Interviewer: The target is the DNA replication/recombination mediator RecO N-terminal domain-containing protein from Parcubacteria group, and its sequence is: MSYHIYTTKGIVLSERPVREADRIYNILTRDFGLVRATALGTRKGTSKLRGHIEPFSLSYISLVRGKEHWRATSAEYIRNIPAHPSVVRPLALIEKLIQGEVSHPELFDAIEKYLESDEITLVSRILFHLGYLKEEDLNLGKKALIQAINDGLQQSHLT
The starting binder, a small protein, is: MDMEEFILLALIAFGDAGLSKEERKEELRKKAKSFGLPLSDEDIDEYDKAFEEKLEEERRRFGNQ

Predicted complex (target, then binder):
């Protein structure tokens, strides 16, 4: 039996154990949206894959679609994302706002581009690509931008 | 809007501003009003506790960044 291997850029947002030796990862992928994937491997292979698929890493991740779940088969490290609140908070917001495996390639590219920016700039780019901000809002000063973010989210959540 | 989402937005807005506890509670109250959340003074105290716990969690997980 053959199966298709999908390779995509991914940002690992979180992980949790699911068995003694296995982990499940929440991964924002460029091509498949927000996916949940288990790491399959031997005890030694799991250590090596785990070193290339850790929270706040950017990697090319190879995935196999199982009957119920994605499985991560390999990862090729691209870079670390510094685990700083200025990045962690915006990425946690993505986990709250994105539902399902809908692809957002332009969002992913914006995150990759603005990872080193200040926190509010990164947040504004995320929310713009998710449809909560308009393009003209991106040029506002911080206080006005926070207000625009509040307004956009309030209007979206009311429905 | 649930408390977790509200706290994330508050952290983004003023988590690193170095506010006193009283200043922080006032900012939380202002932000709650802007979202139309009918939070009592007791609710604000609960939200402030959750805010502080999240800051401490960040310190534990990511160090002093």
């Amino acid at each position: 039996m053959s199966y298709h291997i999908y390779t995509t850029k991914g940002i690992v947002l979180s992980e949790r154990p699911v068995r003694e030796a296995d982990r499940i990862y929440n991964i924002l992928t460029r091509d498949f949206g927000l996916v949940r994937a288990t790491a399959l491997g031997t005890r030694k292979g799991t250590s090596k894959l785990r070193g290339h698929i850790e929270p706040f890493s950017l990697s090319y991740i190879s995935l196999v679609r199982g009957k119920e779940h994605w499985r991560a088969t390999s990862a090729e490290y691209i870079r670390n994302i510094p685990a700083h609140p200025s990045v962690v908070r915006p990425l946690a917001l993505i986990e709250k706002l994105i539902q399902g495996e809908v692809s957002h390639p332009e969002l992913f590219d914006a995150i990759e581009k603005y990872l080193e920016s200040d926190e509010i700039t990164l947040v504004s780019r995320i929310l713009f690509h998710l449809g909560y901000l308009k393009e003209e809002d991106l040029n506002l000063g911080k206080k006005a931008l926070i207000q625009a973010i509040n307004d956009g989210l309030q209007q979206s959540h009311l429905t | 809007m649930d408390m977790e989402e509200f706290i994330l937005l508050a952290l983004i807005a003023f988590g690193d501003a170095g506010l006193s506890k009283e200043e922080r509670k006032e900012e939380l109250r202002k932000k709650a009003k802007s979202f139309g959340l009918p939070l009592s003074d007791e609710d604000i105290d609960e939200y402030d506790k959750a805010f502080e716990e999240k800051l401490e969690e960040e310190r534990r997980r990511f160090g002093n960044q």

Designer: The structures here are computed, and so is every verdict on binding, which comes from a model's estimate of the interface and not from a measurement.

Interviewer: Take I12V, F35W and F62Q together. How does that mutant do?

Designer: It ranks far lower than the starting design. I12, on the first helix, packs on target R89, E119 and V123; F35, on the second, packs on target N150 and Q154; F62, on the third, packs on target A83 and V88. The model finds no trustworthy placement for the mutant, so its new contacts can't be read. Putting polar glutamine where F62 meets nonpolar residues may be part of the problem, but the three mutations aren't separated.

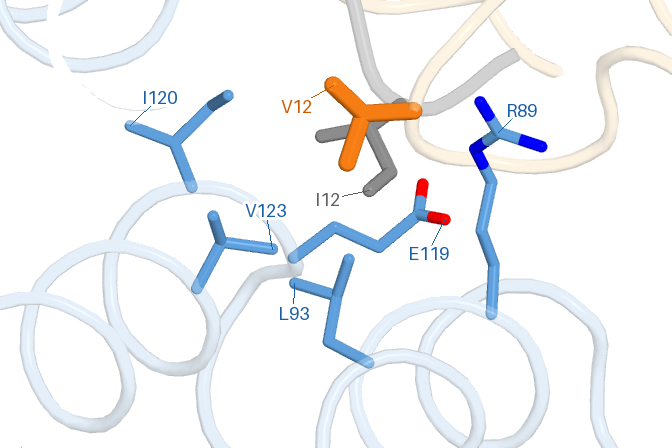
I12V beside target R89, L93, E119, I120 and V123, with the old side chain gray, the new one orange and the target's residues blue. Only one of the repeated predictions is pictured each time, with dashes for its possible hydrogen bonds; a bond that most other predictions lack is treated as absent in the text.

Interviewer: What about E58I alone?

Designer: This mutant is predicted to destabilize the complex strongly. On the third helix, E58 packs on target P85 and forms a salt bridge with target R89. Isoleucine has no charge to offer R89, which probably accounts for much of the drop. Again the mutant has no reliable modelled position.

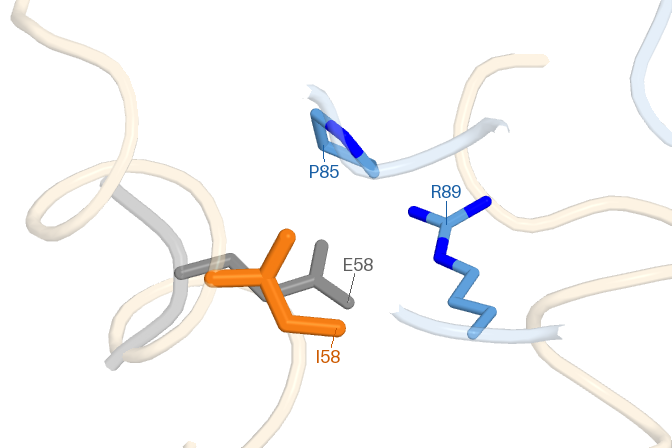
E58I laid onto the earlier design's pose, near target P85 and R89.

Interviewer: And E4F with L11I, both on the first helix?

Designer: Far lower again. E4 makes a salt bridge with target K96, while L11 packs on target R89 and bonds to it through its own backbone. Phenylalanine can't replace the negative charge facing K96, a likely cost, though L11I could share the blame. The model can't settle where this mutant sits.

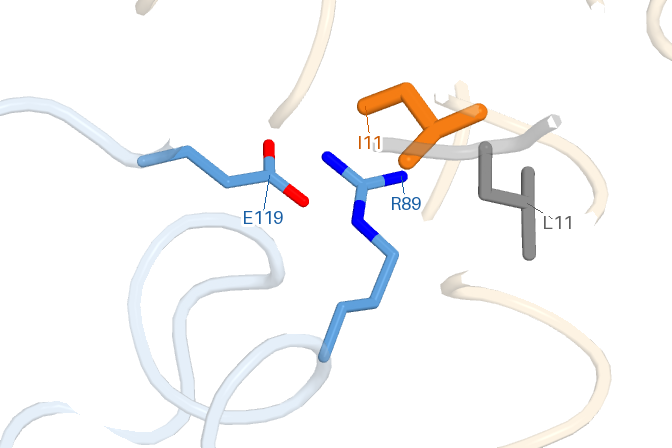
L11I beside target R89 and E119.

Interviewer: K31T changes one residue on the second helix. What follows?

Designer: The mutant ranks lower, though the fall is less steep. K31 hydrogen-bonds to target N150. Threonine is much shorter and probably can't reach as far, but with no dependable pose that remains an inference.

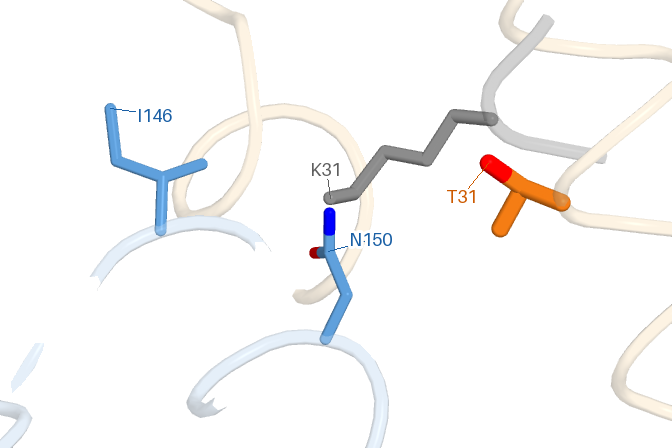
K31T beside target I146 and N150.

Interviewer: Now L11E, K31Y and G36T in one mutant?

Designer: That is predicted to destabilize the complex too. L11 and K31 have the contacts already described, with target R89 and N150; G36, in the loop after the second helix, only grazes target Q154. Glutamate's charge is opposite to that of R89, yet this attraction is apparently not enough to carry the combination. The prediction is too uncertain to show what each mutation does.

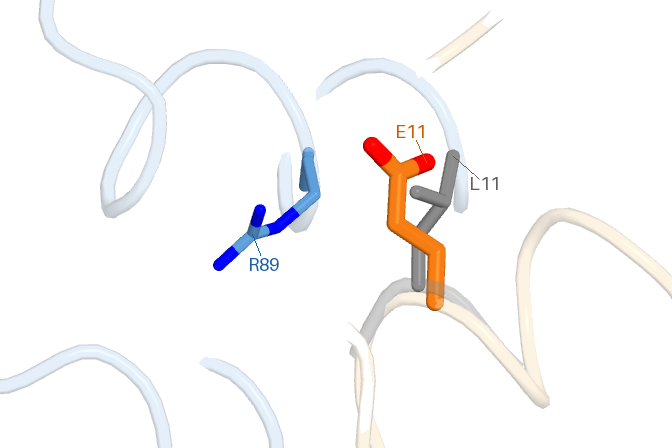
L11E beside target R89.

Interviewer: What do E4D and S34H do together?

Designer: They rank higher, and both carry forward into the best design so far. D4 keeps the negative charge but only just touches target K96. On the second helix, S34 has slight contact with target N150 and Q154, whereas H34 packs on N150, D151 and Q154, hydrogen-bonds to D151 and Q154, and adds a backbone bond to Q154. Histidine's larger polar ring may explain the gain, although the pair isn't tested apart.

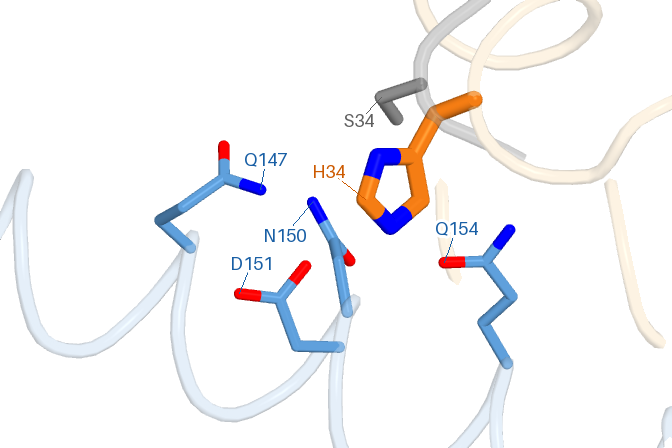
S34H beside target Q147, N150, D151 and Q154.

Interviewer: Next, E5L, F35L and F62L?

Designer: This mutant is predicted to stabilize the complex, so all three leucines are kept. E5 gives up a hydrogen bond to target H157, and L5 packs on target K96 instead. L35 keeps N150 but loses target L153 and Q154; L62 keeps target H84 and P85 but loses A83 and V88. Nearby, I12 trades target E119 for L93, L9 lets go of L93, and R61 picks up A83. Leucine is smaller than phenylalanine and may fit with less strain, but the contacts alone don't show why the mutant improves.

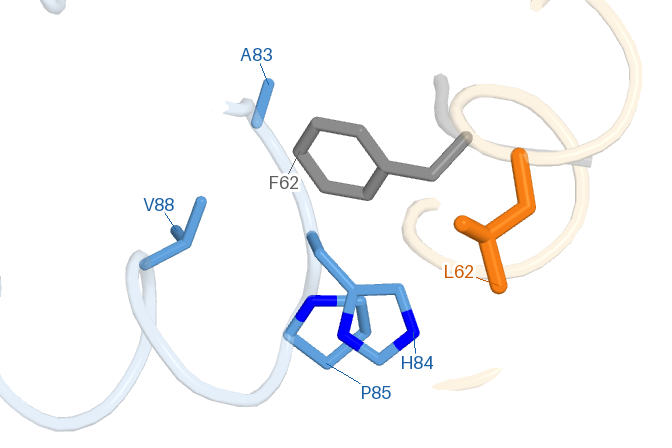
F62L beside target A83, H84, P85 and V88.

Interviewer: How do L8V, E58D and L62M fare on that background?

Designer: Far lower, so none is adopted. L8 packs on target R89, A92 and L93; E58 still holds P85 and R89; L62 packs on H84 and P85. Valine is smaller than leucine and may fill less space beside A92 and L93. With the mutant's position unresolved, no single mutation can be blamed.

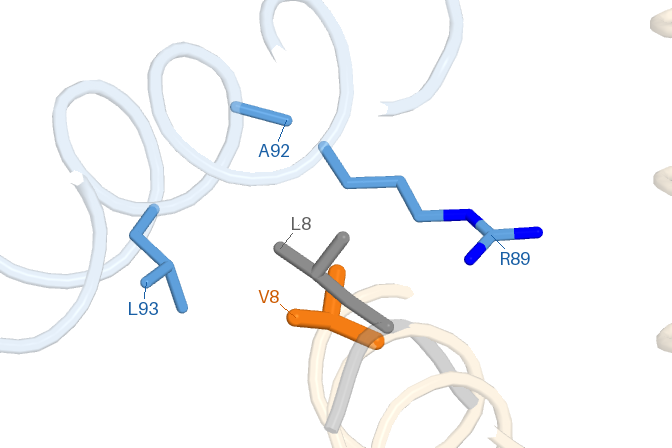
L8V laid onto the earlier design's pose, near target R89, A92 and L93.

Interviewer: And L9Q, L35Q and E58L?

Designer: The predicted complex is strongly destabilized. L9 packs on target L153, L35 on target N150, and E58 pairs with R89. Two glutamines replace nonpolar side chains while a leucine replaces a useful charge, so polarity is probably wrong in more than one place. No new contacts can be read with confidence.

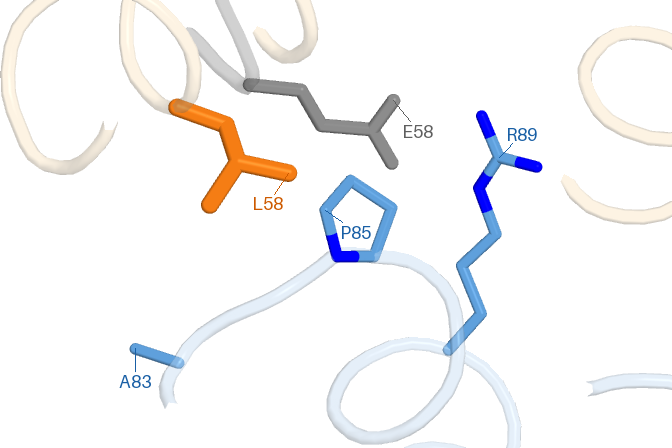
E58L laid onto the earlier design's pose, near target A83, P85 and R89.

Interviewer: A13I, K31F and L62F: what happens there?

Designer: The ranking is essentially unchanged, and the best design so far stays in place. I13, on the first helix, still packs on target I146 and adds a backbone bond to target K142. F31 loses the hydrogen bond to N150 and merely brushes I149. F62 swaps H84 for A83 and V88 while keeping P85. Elsewhere, H34 loses its bond to D151 but packs on I146, L35 gains a backbone bond to Q154, L9 exchanges L153 for I149, and R61 drops A83. Gains and losses may simply offset each other.

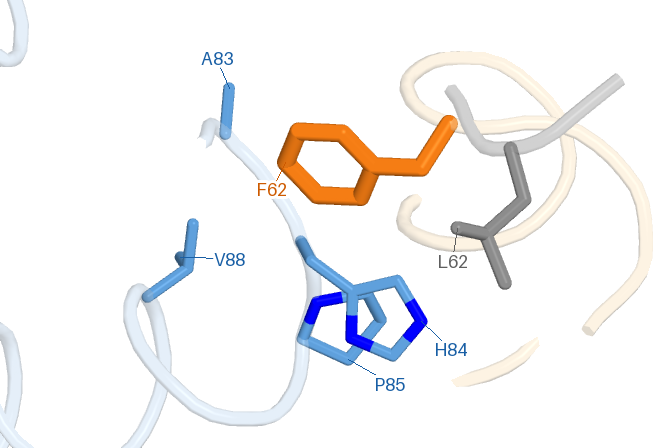
L62F beside target A83, H84, P85 and V88.

Interviewer: What if H34K is joined by E58A?

Designer: The mutant ranks far lower. H34 now packs on target Q147 and N150 and hydrogen-bonds to N150 and D151; E58 has its usual contacts with P85 and R89. Alanine can't form the salt bridge, which likely hurts. K34's role stays unclear, because the model gives no firm placement.

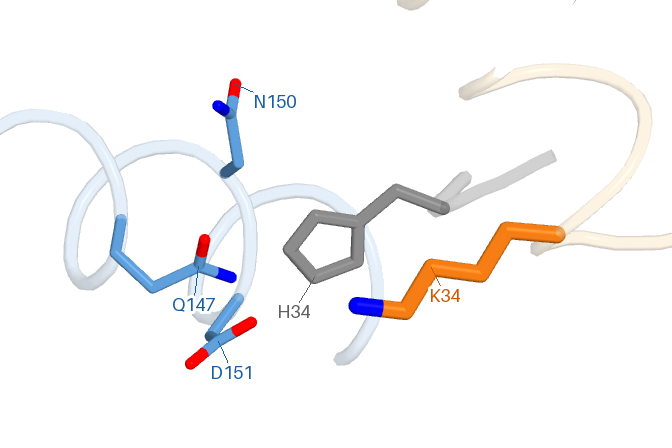
H34K beside target Q147, N150 and D151.

Interviewer: Then L5H, K31Q and H34Q?

Designer: Another large predicted loss. L5 packs on target K96, K31 bonds to N150, and H34 touches Q147, N150 and D151. Histidine is more polar than leucine, so it may pack less well at position 5. Glutamine can still hydrogen-bond, so nothing obvious condemns the other two, and the pose is too doubtful to help.

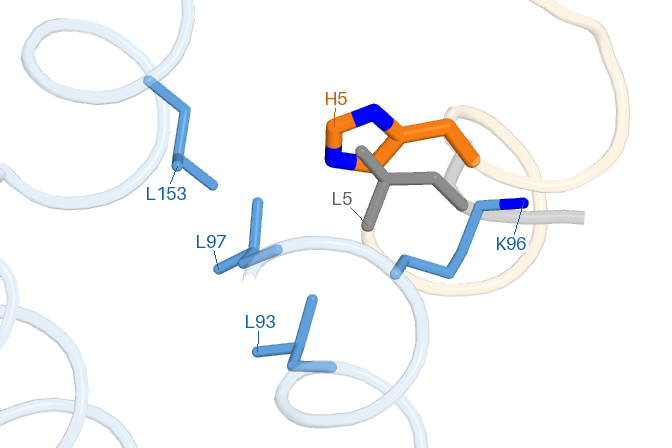
L5H beside target L93, K96, L97 and L153.

Interviewer: R59K changes a single residue on the third helix. Does it matter?

Designer: It ranks higher, and K59 joins the best design so far. Neither R59 nor K59 has a steady contact with the target, and both are positively charged. The contacts don't explain the gain.

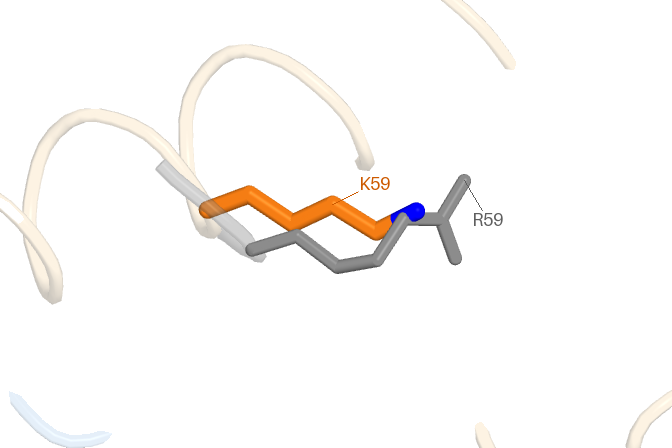
R59K on the binder's third helix, with no target residue close enough to be drawn.

Interviewer: What about K31Q, H34S and L37M together?

Designer: Far lower. K31 and H34 have the bonds to target N150 and D151 already described, while L37, in the loop after the second helix, has no steady target contact. Without a believable pose, the contacts don't say which mutation is costly.

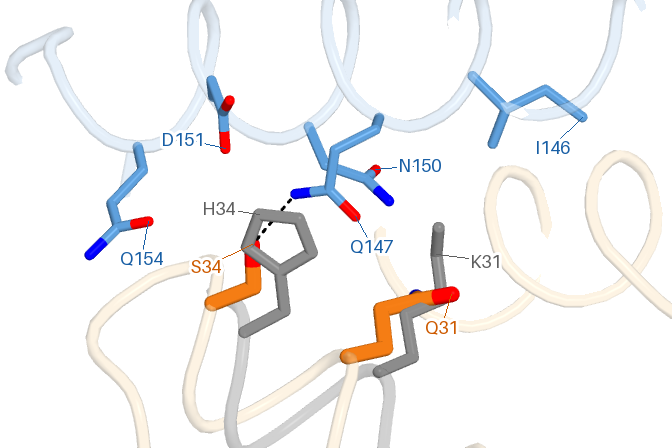
H34S and K31Q beside target I146, Q147, N150, D151 and Q154.

Interviewer: And M1F, K31L and L62M?

Designer: This mutant ranks lower. M1, in the opening loop, packs on target L153 and shares a backbone bond with T159; F1 packs on N150 and L153 but loses that bond. L31 no longer bonds to N150 and only skims I146, while M62 keeps H84 and P85. L9 loses L153, I12 loses V123 and A13 loses I146, though I12 gains a backbone bond to K142. Leucine's inability to hydrogen-bond at position 31 may contribute.

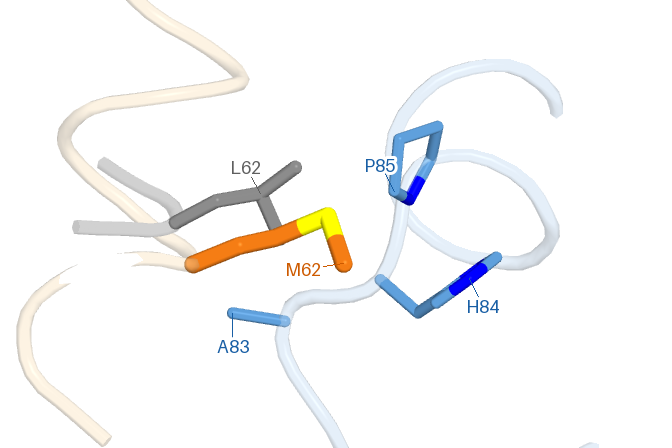
L62M beside target A83, H84 and P85.

Interviewer: Suppose K31Q and H34S are paired with L8I instead.

Designer: That combination is predicted to stabilize the complex, and all three mutations carry forward. I8 keeps target A92 and L93 but drops R89. Q31 preserves the hydrogen bond to N150. S34 bonds to Q147 and N150 and packs on N150, losing D151. D4 now packs on K96, and I12 and A13 gain backbone bonds to K142. Glutamine probably suits position 31 because it is long and polar enough to keep the N150 bond. The same Q31 and S34 rank far lower alongside M37, so their company matters.

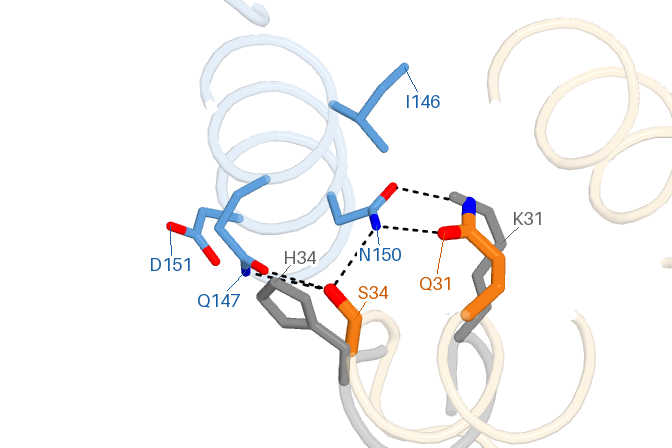
H34S and K31Q beside target I146, Q147, N150 and D151.

Interviewer: How about L5I with L37G?

Designer: It ranks far lower, and the binder's modelled position shifts. I5 keeps target K96 but loses L97. L37 now packs on target T159, a contact that glycine, lacking a side chain, probably can't replace. M1 also loses its backbone bond to L158, D2 its salt bridge with K96, and L35 its packing on L153.

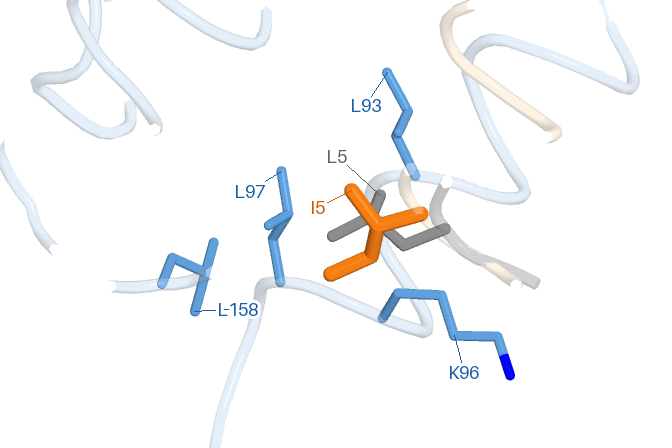
L5I beside target L93, K96, L97 and L158.

Interviewer: L37Y and E58M?

Designer: A large predicted destabilization. Y37 doesn't keep T159, and M58 packs on target V88 in place of P85 and R89. Methionine carries no charge, so the lost salt bridge is a likely cost. M1 also loses L158 and T159, and Q31 loses N150; new packing by L9 on I149 and L62 on A83 doesn't make up for it.

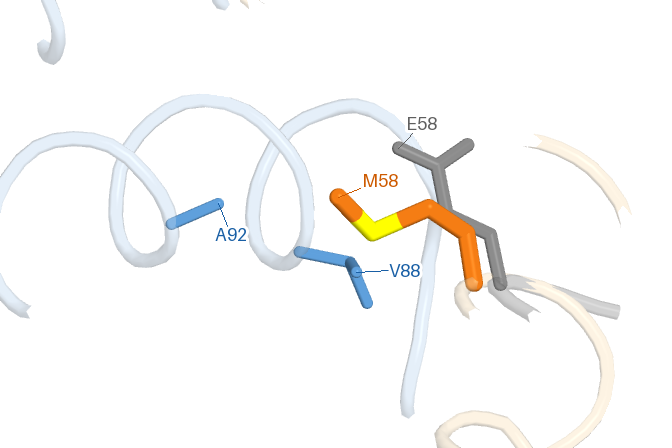
E58M beside target V88 and A92, with the old binder laid onto the new pose.

Interviewer: And L11W with E58D?

Designer: Far lower, even though D58 keeps both P85 and the salt bridge with R89. W11 still packs on R89 but loses the backbone bond to it. L5 loses K96, and L35 loses a backbone bond to T159. Tryptophan's extra bulk may disturb the neighbourhood, but the contacts don't fully explain so large a drop.

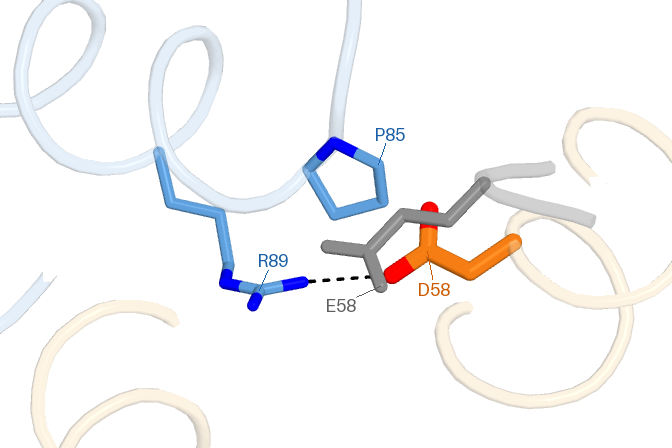
E58D beside target P85 and R89.

Interviewer: Which design stands at the end, and how does it compare with the start?

Designer: The L8I, K31Q and H34S mutant remains the best, ranking far higher than the starting design. It also carries E4D, E5L, F35L, R59K and F62L, while position 34 is back to its original serine. Its sequence is: MDMDLFIILALIAFGDAGLSKEERKEELRKQAKSLGLPLSDEDIDEYDKAFEEKLEEEKRRLGNQ

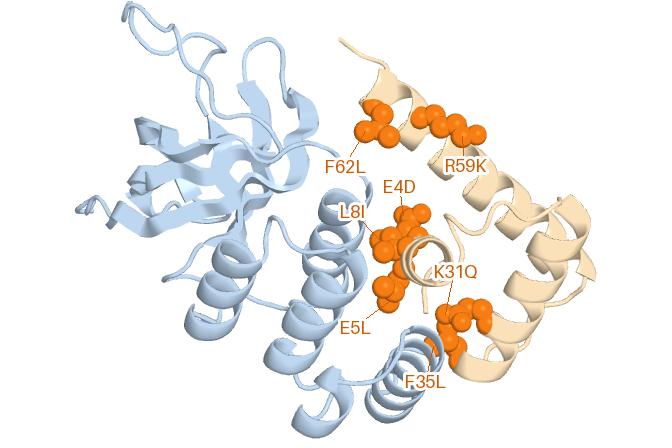
The whole final complex, with the target pale blue, the binder pale orange and the side chains that differ from the start shown as orange spheres.

Interviewer: What does this target want from a binder?

Designer: The predictions favor glutamate at position 58, facing target R89 and P85. Isoleucine fails there alone, and every other replacement fails in company, even aspartate, so charge by itself may not suffice. Negative side chains at 2 and 4 suit target K96.

Along the first helix, they favor nonpolar side chains: leucine at 5, 9 and 11, isoleucine at 8 and 12. These meet a surface that includes target A92, L93, L97, V123 and L153. Polar replacements at 5, 9 and 11 appear only in losing mutants, though always with other mutations.

On the second helix, position 31 seems to want a side chain that reaches and hydrogen-bonds to target N150. Threonine alone ranks lower, and glutamine works in the right company. Position 34 accepts histidine or serine in winning combinations. Leucine serves well at 35 and 62, where glutamine is best avoided, and at 37, where no replacement tried succeeds, though none is tested alone. Lysine at 59 helps for reasons the contacts don't reveal.